# A minibinder against a YecA family protein

The target is a YecA family protein from Motiliproteus sp. MSK22-1.

Target sequence: MGALMSSLDHSEQLLPDFDGLANLFVQAGAFCSPAEFHGSLCGHLAAGGRYEPTTWLAAATELMEITEVRDESLVSALQSIYQVSLEQLSNGRFEFSLLVPEDEAPMSVRAEALGQWCHGFLSSYGIAGGGVEGQLSEDALDAIQDMVQISQIAAESGEDEGEEADFVEVFEYVRMSAMLIFSECNTDSVGANGEDQSELEQNPPAGKLLH

Starting binder sequence: MKIFDKKFLKKIRKKTLKRRKMDFEKGLDLLKKYQELEEDDDDDDDDEEEKDEVLENYVEFMENILRYLEKFIEYNGDDEELQEFYEEVKKELQ

A model of the two together, with the target as the first chain:
């Protein structure tokens, strides 16, 4: 029953609202957007990196290129972002969400944020995951190449009627690509139903397979 | 001027659909696991909690696949492969 309560608080485990977080980032003097920040965190997690509770805030301020966080609302949001992101990636399901502007924002702004997300992801993954990258499947390697292309999208001007469908499709692809890369690099902590408890198994080599 | 290249979109759509079909197969494996737990005639409370968790994971997994398909079919109604997969997923849920 205790573990069930943690799982059932899922509605309280959603990512913070983008606009609210963007305001907190500006007030703190952050040098990155919330989208790039979240992408950077997820790239680190995908590479197998983890932060202890006592070191996450320091790592977050380093990502934001600021000295410290004094605003309690921002502290709470940063803690939530870490916990929610790791939980969403570890569940191996479709709950994982990208921190980008709401649907009401202009398409150019949303597309730019998705590119920033990919840029952050690739940057952190590359720094942290250089030694693990040699074990990626062809699908994961292709996904990385596609995310490089997405990270370079510069929104010009104007929209056409098909852009929402296009954005949704690219958004879903990025989301699935991050989950794929995470699952391939975190074989001990990923399961379709959360049943894989890495320290409980001492028998089979976890190797290149998801078990 | 389009934000996303049409050829690129076609490529990633194919990859996304392939992945969703693989995820569907994983969902079927979860359902099989649930059915096996139901058939073991085990009265252990740990087994009851595991059955509930597996079922919850299966339902959420399939509902997320269905939500994706419903959204994409609305924008891509002519795609026969999407339509066929959508009907297959709906059949499994109902």
């Amino acid at each position: 029953m205790g573990a069930l309560m943690s799982s059932l608080d899922h509605s309280e485990q959603l990512l913070p609202d983008f606009d609210g977080l963007a305001n907190l980032f500006v007030q703190a003097g952050a040098f990155c957007s919330p989208a790039e920040f979240h992408g950077s965190l997820c790239g680190h997690l995908a590479a197998g990196g983890r932060y202890e509770p006592t070191t996450w805030l320091a790592a977050a301020t380093e990502l934001m290129e600021i000295t410290e966080v004094r605003d309690e609302s921002l502290v709470s949001a940063l803690q939530s972002i870490y916990q929610v992101s790791l939980e969403q990636l570890s569940n191996g399901r479709f709950e994982f969400s990208l921190l980008v502007p709401e649907d009401e924002a202009p398409m150019s702004v949303r597309a730019e944020a998705l590119g920033q997300w990919c840029h952050g992801f690739l940057s952190s993954y590359g720094i942290a995951g250089g030694g693990v990258e040699g074990q990626l499947s062809e699908d994961a390697l292709d996904a990385i190449q596609d995310m490089v292309q997405i990270s370079q999208i510069a929104a010009e001007s104007g929209e056409d009627e098909g852009e929402e469908a296009d954005f949704v499709e690219v958004f879903e692809y990025v989301r699935m690509s991050a989950m794929l890369i995470f699952s391939e690099c975190n074989t001990d902590s990923v399961g379709a139903n959360g049943e894989d408890q890495s320290e409980l198994e001492q028998n089979p080599p976890a190797g290149k397979l998801l078990h | 001027m389009k934000i996303f290249d049409k050829k690129f979109l076609k490529k990633i759509r194919k990859k996304t659909l392939k992945r969703r079909k693989m995820d569907f197969e994983k969902g079927l494996d979860l359902l099989k696991k649930y059915q096996e737990l139901e058939e073991d005639d085990d009265d252990d409370d740990d087994d009851e909690e595991e059955k509930d968790e597996v079922l919850e994971n299966y339902v959420e997994f399939m509902e997320n696949i269905l939500r994706y398909l419903e959204k994409f079919i609305e924008y891509n109604g002519d795609d026969e492969e999407l339509q066929e997969f959508y009907e297959e997923v709906k059949k499994e849920l109902q």

Every structure here, and every gain, loss or tie, is a computed estimate rather than a measurement.

## Helix 2 and the binder's N-terminal loop

We begin with glutamine in place of Asn57 and leucine in place of Ile65, both on the binder's second helix. This candidate ranks about level with the starting design. Asn57 hydrogen-bonds to the target's Arg93, which the longer glutamine only grazes, while leucine rests on the target's Phe94 as isoleucine does. That hydrogen bond seems dispensable, and we keep the starting design.

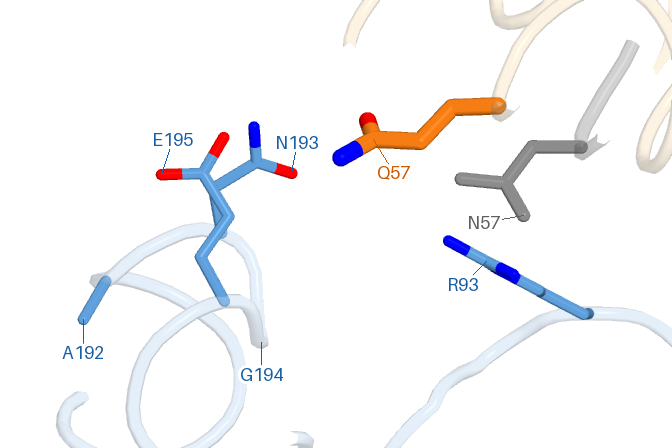
Glutamine in place of Asn57 near the target's Arg93, with the old side chain gray, the new one orange and target residues blue. Dashes in these pictures mark polar contacts in a single prediction; the text goes by what most predictions agree on, which may be fewer bonds.

Next, leucine in place of Ile3, in the N-terminal loop, and alanine in place of Glu53, on helix 2. Both are predicted to be tolerated. Leucine, equal in size and similarly hydrophobic, meets the same target residues, Met107 and Ala111. Position 53 has no lasting contact either way. Neither swap is kept.

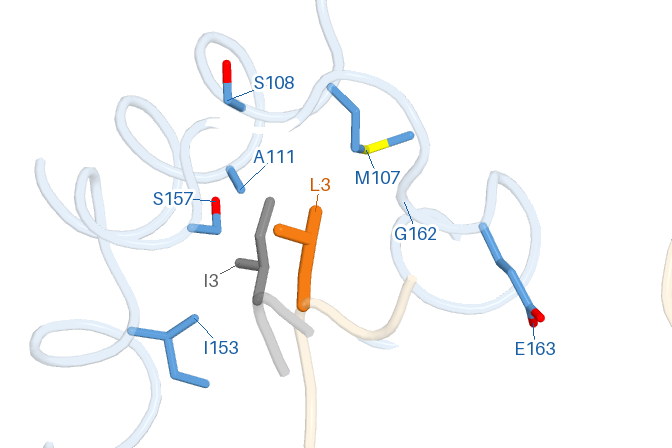
Leucine in place of Ile3, with the target's Met107, Ala111 and Ile153.

What about isoleucine in place of Met1, with glutamine in place of both Glu56 and Asn57? By the model, binding is about as likely as before. Position 1 only brushes the target, position 56 makes no steady contact, and Gln57 leans on the target's Arg93 without a hydrogen bond. The starting design remains the best design so far.

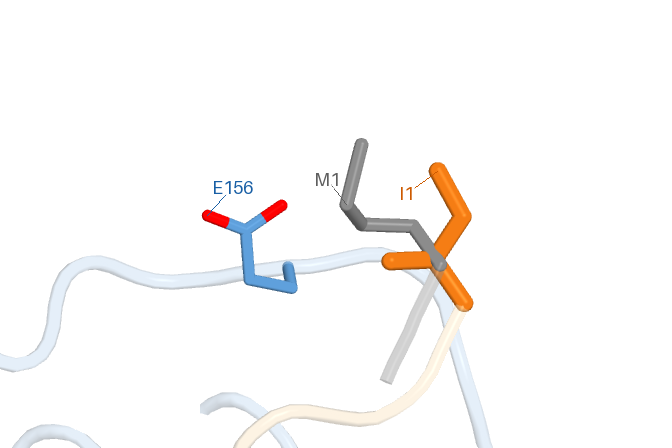
Isoleucine in place of Met1, near the target's Glu156.

## Helix 1 and the target's acidic surface

Now take leucine in place of Lys15, on helix 1, again with glutamine in place of Glu56. The pair is predicted to be damaging, and we drop it. Lys15 lies against the target's Tyr173 and forms a salt bridge with its Asp146; leucine keeps only the packing. Since Gln56 was tolerated a moment ago, the lost charge is the likelier cause.

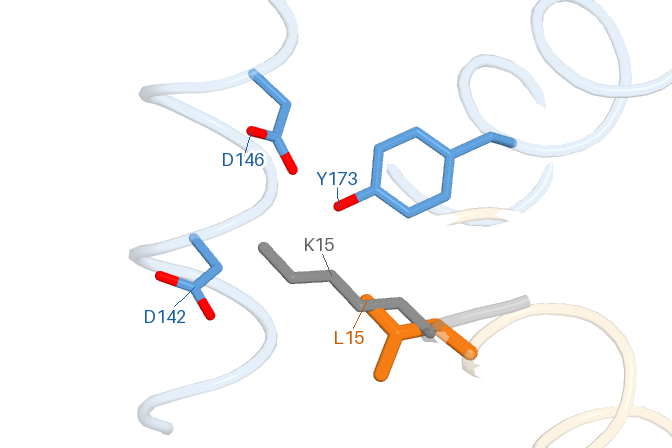
Leucine in place of Lys15, with the target's Asp142, Asp146 and Tyr173.

On the same helix, we try lysine in place of Arg13 and valine in place of Thr16. The ranking hardly moves. Lysine still touches the target's Glu169 but lacks arginine's salt bridge and backbone hydrogen bond. Valine keeps threonine's contact with the target's Met176 and adds Tyr173. Loss and gain may cancel, and neither swap goes forward.

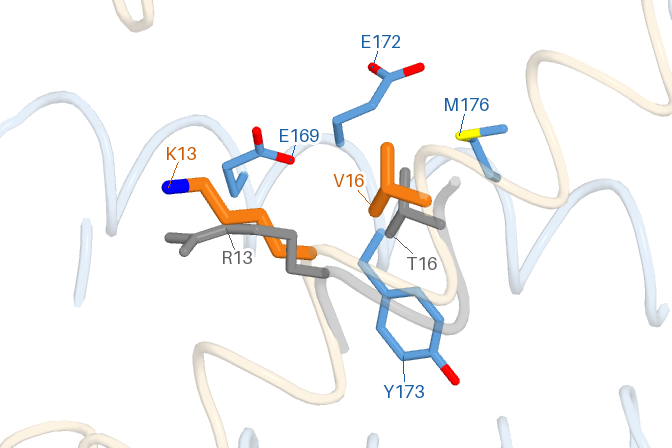
Valine in place of Thr16 and lysine in place of Arg13, with the target's Glu169, Tyr173 and Met176.

## Both helices around the target's Glu172 and Met176

The next candidate has tyrosine in place of Arg19 and histidine in place of Tyr68, one on each helix. It is more likely to bind, by the model. Arg19 lies on the target's Met176 and Leu180; tyrosine extends that contact to Tyr173 and Ser177, hydrogen-bonding to the serine. A ring plausibly suits this largely hydrophobic patch better than a charge. Tyr68 simply rests against the target's Glu172, whereas histidine hydrogen-bonds to it and touches Phe94.

The binder's polar links to the target's Arg93 disappear, while its Lys15 gains a salt bridge to Asp142. We cannot divide the credit between the swaps, and both enter the best design so far.

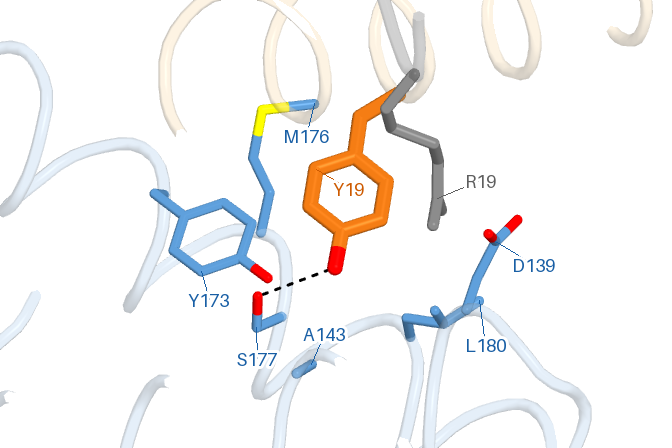
Tyrosine in place of Arg19, with the target's Tyr173, Met176, Ser177 and Leu180.

From there, we put glutamine in place of Arg13, valine in place of Arg20 and, on helix 2, tyrosine in place of Phe72. This ranks worse and is set aside. Glutamine touches the target's Glu169, as arginine does. Valine keeps the target's Met176 but loses the salt bridge to Glu172. Tyr72 hydrogen-bonds to the target's Glu169, giving up phenylalanine's packing on Val168 and Glu172. Reduced packing may be the cost, though no swap is isolated.

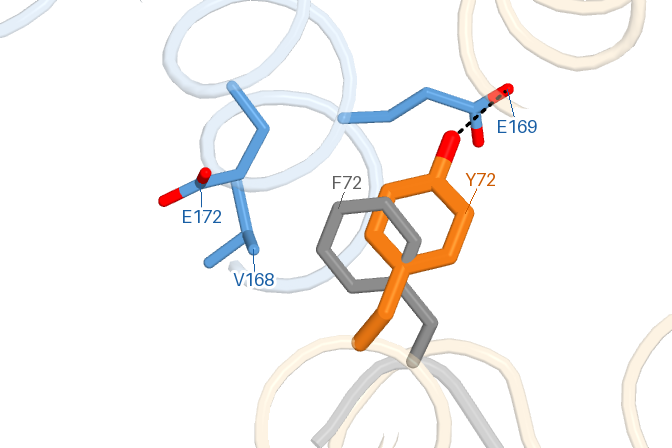
Tyrosine in place of Phe72, with the target's Val168, Glu169 and Glu172.

Consider glutamate in place of Arg20, aspartate in place of Glu53 and leucine in place of Phe61. Together they are predicted to be tolerated. Glu20 still touches the target's Met176 but brings a like charge near Glu172. Leu61 loses phenylalanine's contacts with the target's Arg93 and Phe94, and position 53 stays uninvolved. The binder shifts, and its Arg67 and His68 find the target's Glu95, perhaps compensating. We keep none of these swaps.

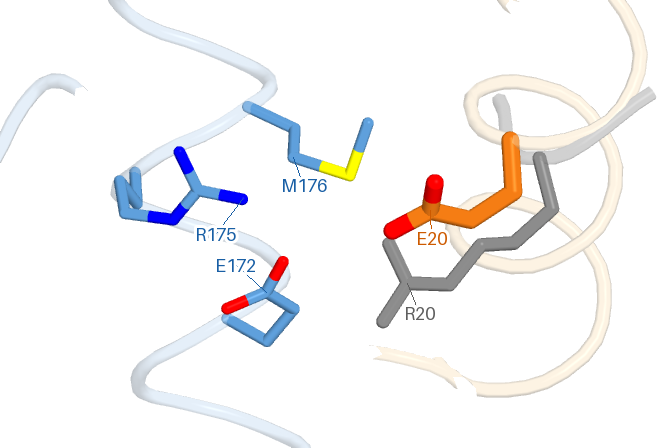
Glutamate in place of Arg20, with the target's Glu172, Arg175 and Met176.

Now three swaps along helix 1: leucine in place of Ile12, methionine in place of Arg20 and lysine in place of Met22. The combination is predicted to be advantageous. Leucine keeps the target's Tyr173 and trades Glu169 for the hydrophobic Val170. Methionine gives up the salt bridge to the target's Glu172, but spans Phe94 and Met176 and removes a positive charge near Arg175. Where Met22 scarcely reaches the target, lysine pairs with Asp139.

The binder also moves: its N-terminal loop gains hydrophobic contacts, and its Tyr19 loses the hydrogen bond to Ser177. Any of the swaps could contribute, and all three join the best design so far.

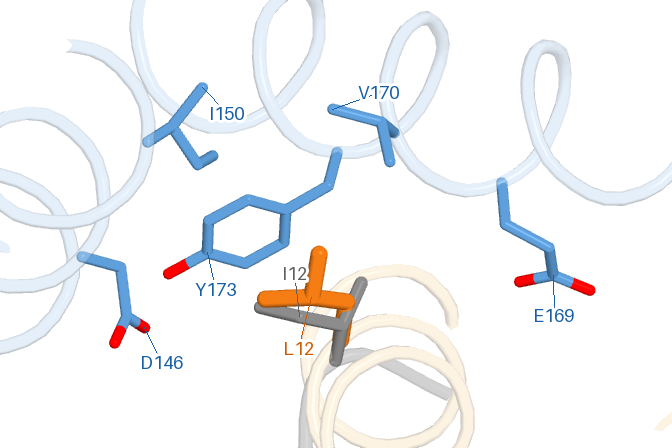
Leucine in place of Ile12, with the target's Glu169, Val170 and Tyr173.

## Helix 1 and the end of helix 2

We next try tyrosine in place of Phe8, valine in place of Thr16 and arginine in place of Glu63. The model makes this candidate less likely to bind. Phe8, on helix 1, rests on the target's Gln149 and Ile150; tyrosine instead hydrogen-bonds to Asp146. Valine keeps the target's Glu172 and adds Tyr173, while position 63 has no steady partner. The binder shifts, and its Phe4 leaves the target's Met107 and Ala111. That loss may matter, but the responsible swap is unclear, and all are dropped.

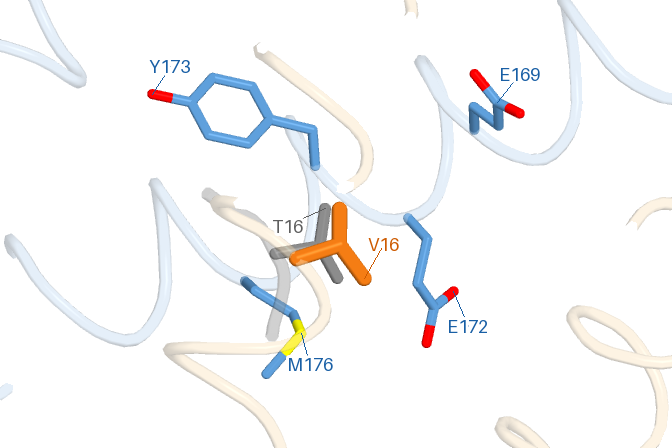
Valine in place of Thr16, with the target's Glu172, Tyr173 and Met176.

Here is glutamate in place of Lys18, aspartate in place of Glu53 and, just past helix 2, lysine in place of Asn76. The result ranks worse, so nothing carries forward. Lys18 forms a salt bridge with the target's Asp139, and glutamate loses contact altogether. Lys76 turns asparagine's hydrogen bond with the target's Glu169 into a salt bridge, and the pose shifts. Asp53, tolerated earlier, again makes no steady contact. Reversing the charge beside an aspartate is a plausible cause.

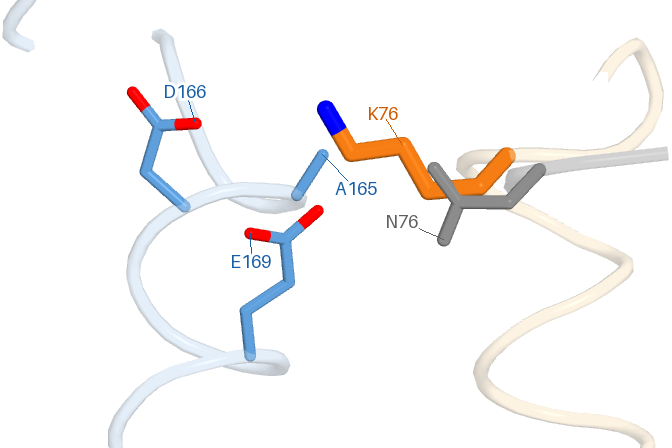
Lysine in place of Asn76, with the target's Ala165, Asp166 and Glu169.

Tyrosine in place of Phe8 returns, now with arginine in place of Lys71 on helix 2. This time the candidate ties in the ranking and is not adopted. Tyr8 again exchanges packing for a hydrogen bond to the target's Asp146. Arginine keeps lysine's contact with the target's Val168 and pairs with Glu172, but also approaches the positive Arg110. So Tyr8 need not be harmful.

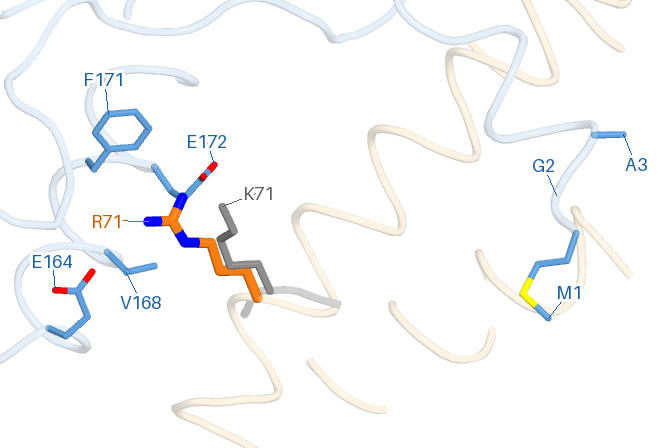
Arginine in place of Lys71, with the target's Val168, Phe171 and Glu172.

## The hydrophobic side of helix 1

What happens with methionine in place of both Leu9 and Leu12? The swaps are predicted to be damaging, and the leucines stay. Met9 extends from the target's Asp166 to Glu169 and Val170, while Met12 keeps Tyr173 but trades Val170 for Asp146. The binder shifts, and its Phe4 loses the target's Met107, Ala111 and Gly162. Longer, flexible side chains may unsettle the neighboring loop.

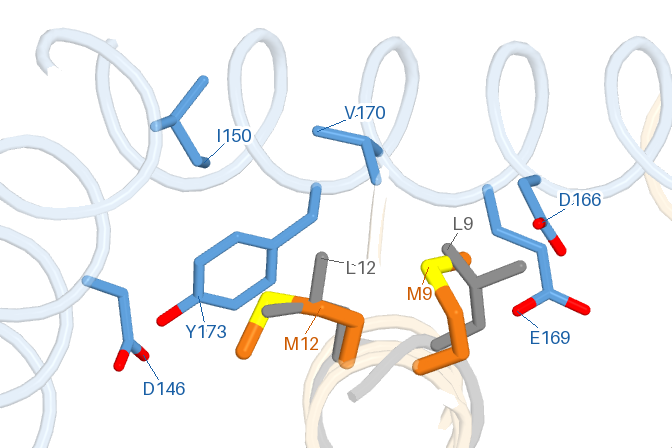
Methionine in place of Leu12 and Leu9, with the target's Asp146, Asp166, Val170 and Tyr173.

Then comes tyrosine in place of Arg13, with valine in place of Met20. Binding becomes less likely, by the model, and we keep neither. Tyrosine touches the target's Glu169 without arginine's salt bridge, though Lys13 also lacked it and was tolerated. Valine still meets the target's Phe94 and Met176. The pose changes, and the binder's Phe4 again loses contacts. Both candidates with Val20 also remove the charge at position 13, so we cannot separate these effects.

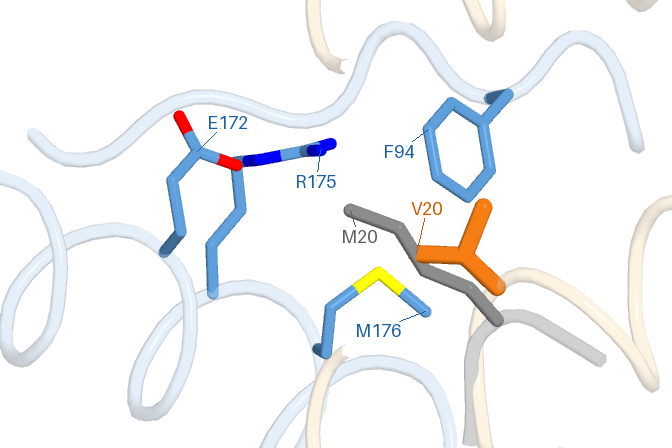
Valine in place of Met20, with the target's Phe94, Glu172 and Met176.

## Around the target's Arg93 and Val168

We pair tyrosine in place of Phe8 with aspartate in place of Asn57. The prediction is essentially unchanged. Tyr8 trades its packing for hydrogen bonds to the target's Asp146 and Gln149, and Asp57 converts the hydrogen bond with its Arg93 into a salt bridge. The binder shifts and loses some N-terminal contacts, perhaps offsetting these gains. The best design so far stands.

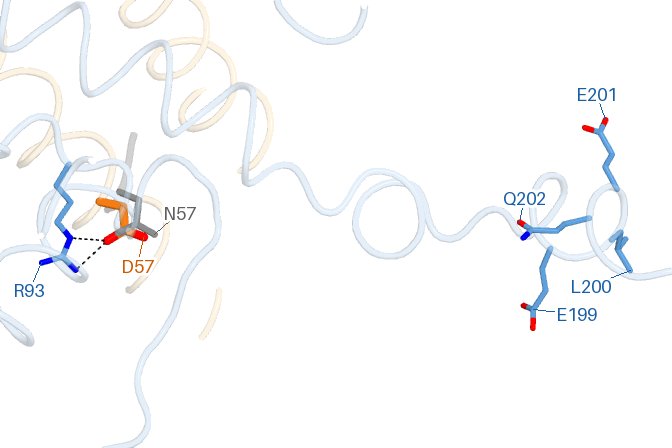
Aspartate in place of Asn57, beside the target's Arg93.

Take glutamate in place of Asp46 and leucine in place of Phe72, both on helix 2. They are predicted to be tolerated, without displacing the best design so far. Position 46 makes no steady contact. Leucine retains the target's Glu172 but loses Val168 and Glu169, so reduced packing here seems insufficient to explain the earlier Tyr72 result.

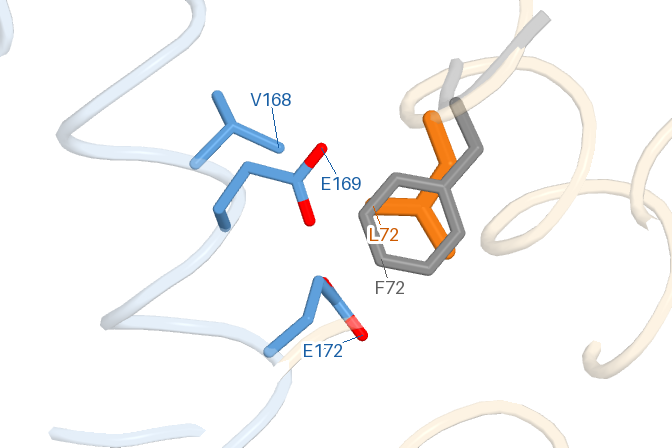
Leucine in place of Phe72, with the target's Val168, Glu169 and Glu172.

## The whole interface

The best design overall has leucine in place of Ile12, tyrosine in place of Arg19, methionine in place of Arg20, lysine in place of Met22 and histidine in place of Tyr68. It ranks far better than the start, with a confidently predicted interface.

Final binder sequence: MKIFDKKFLKKLRKKTLKYMKKDFEKGLDLLKKYQELEEDDDDDDDDEEEKDEVLENYVEFMENILRHLEKFIEYNGDDEELQEFYEEVKKELQ

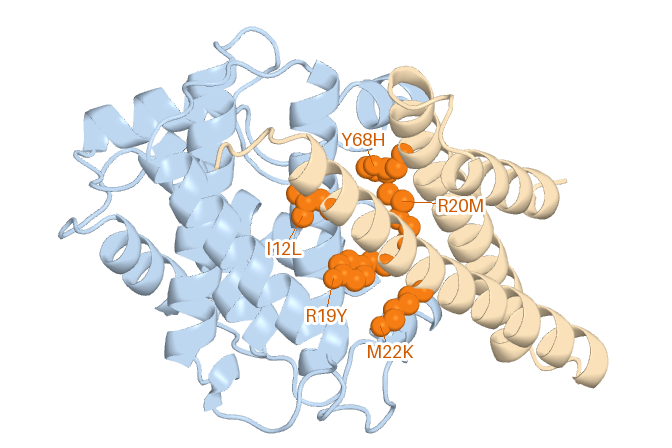
The final complex, with the target pale blue, the binder pale orange and the side chains that differ from the start as orange spheres.

So what does this target want? The predictions favor a hydrophobic stripe bordered by positive charge, though every swap was judged alongside others. On the binder, Phe4 nestles among the target's Met107, Ala111, Phe167 and Val170, and Leu12 covers Val170 and Tyr173. Position 19 suits an aromatic ring over the target's Tyr173, Met176 and Leu180, and position 20 a long nonpolar chain between Phe94 and Met176. At position 68, histidine offers hydrogen bonds to the target's Glu172 and Arg175.

Along the border, the predictions favor lysines at binder positions 15, 18 and 22, facing the target's Asp139, Asp142 and Asp146, and arginine or lysine at 13, beside Glu169. They disfavor candidates that remove or reverse the charge at 13, 15 or 18, put valine at 20, or put methionine at both 9 and 12. Binder positions 53 and 57 appear permissive, and an added hydrogen bond or salt bridge does not by itself promise better predicted binding.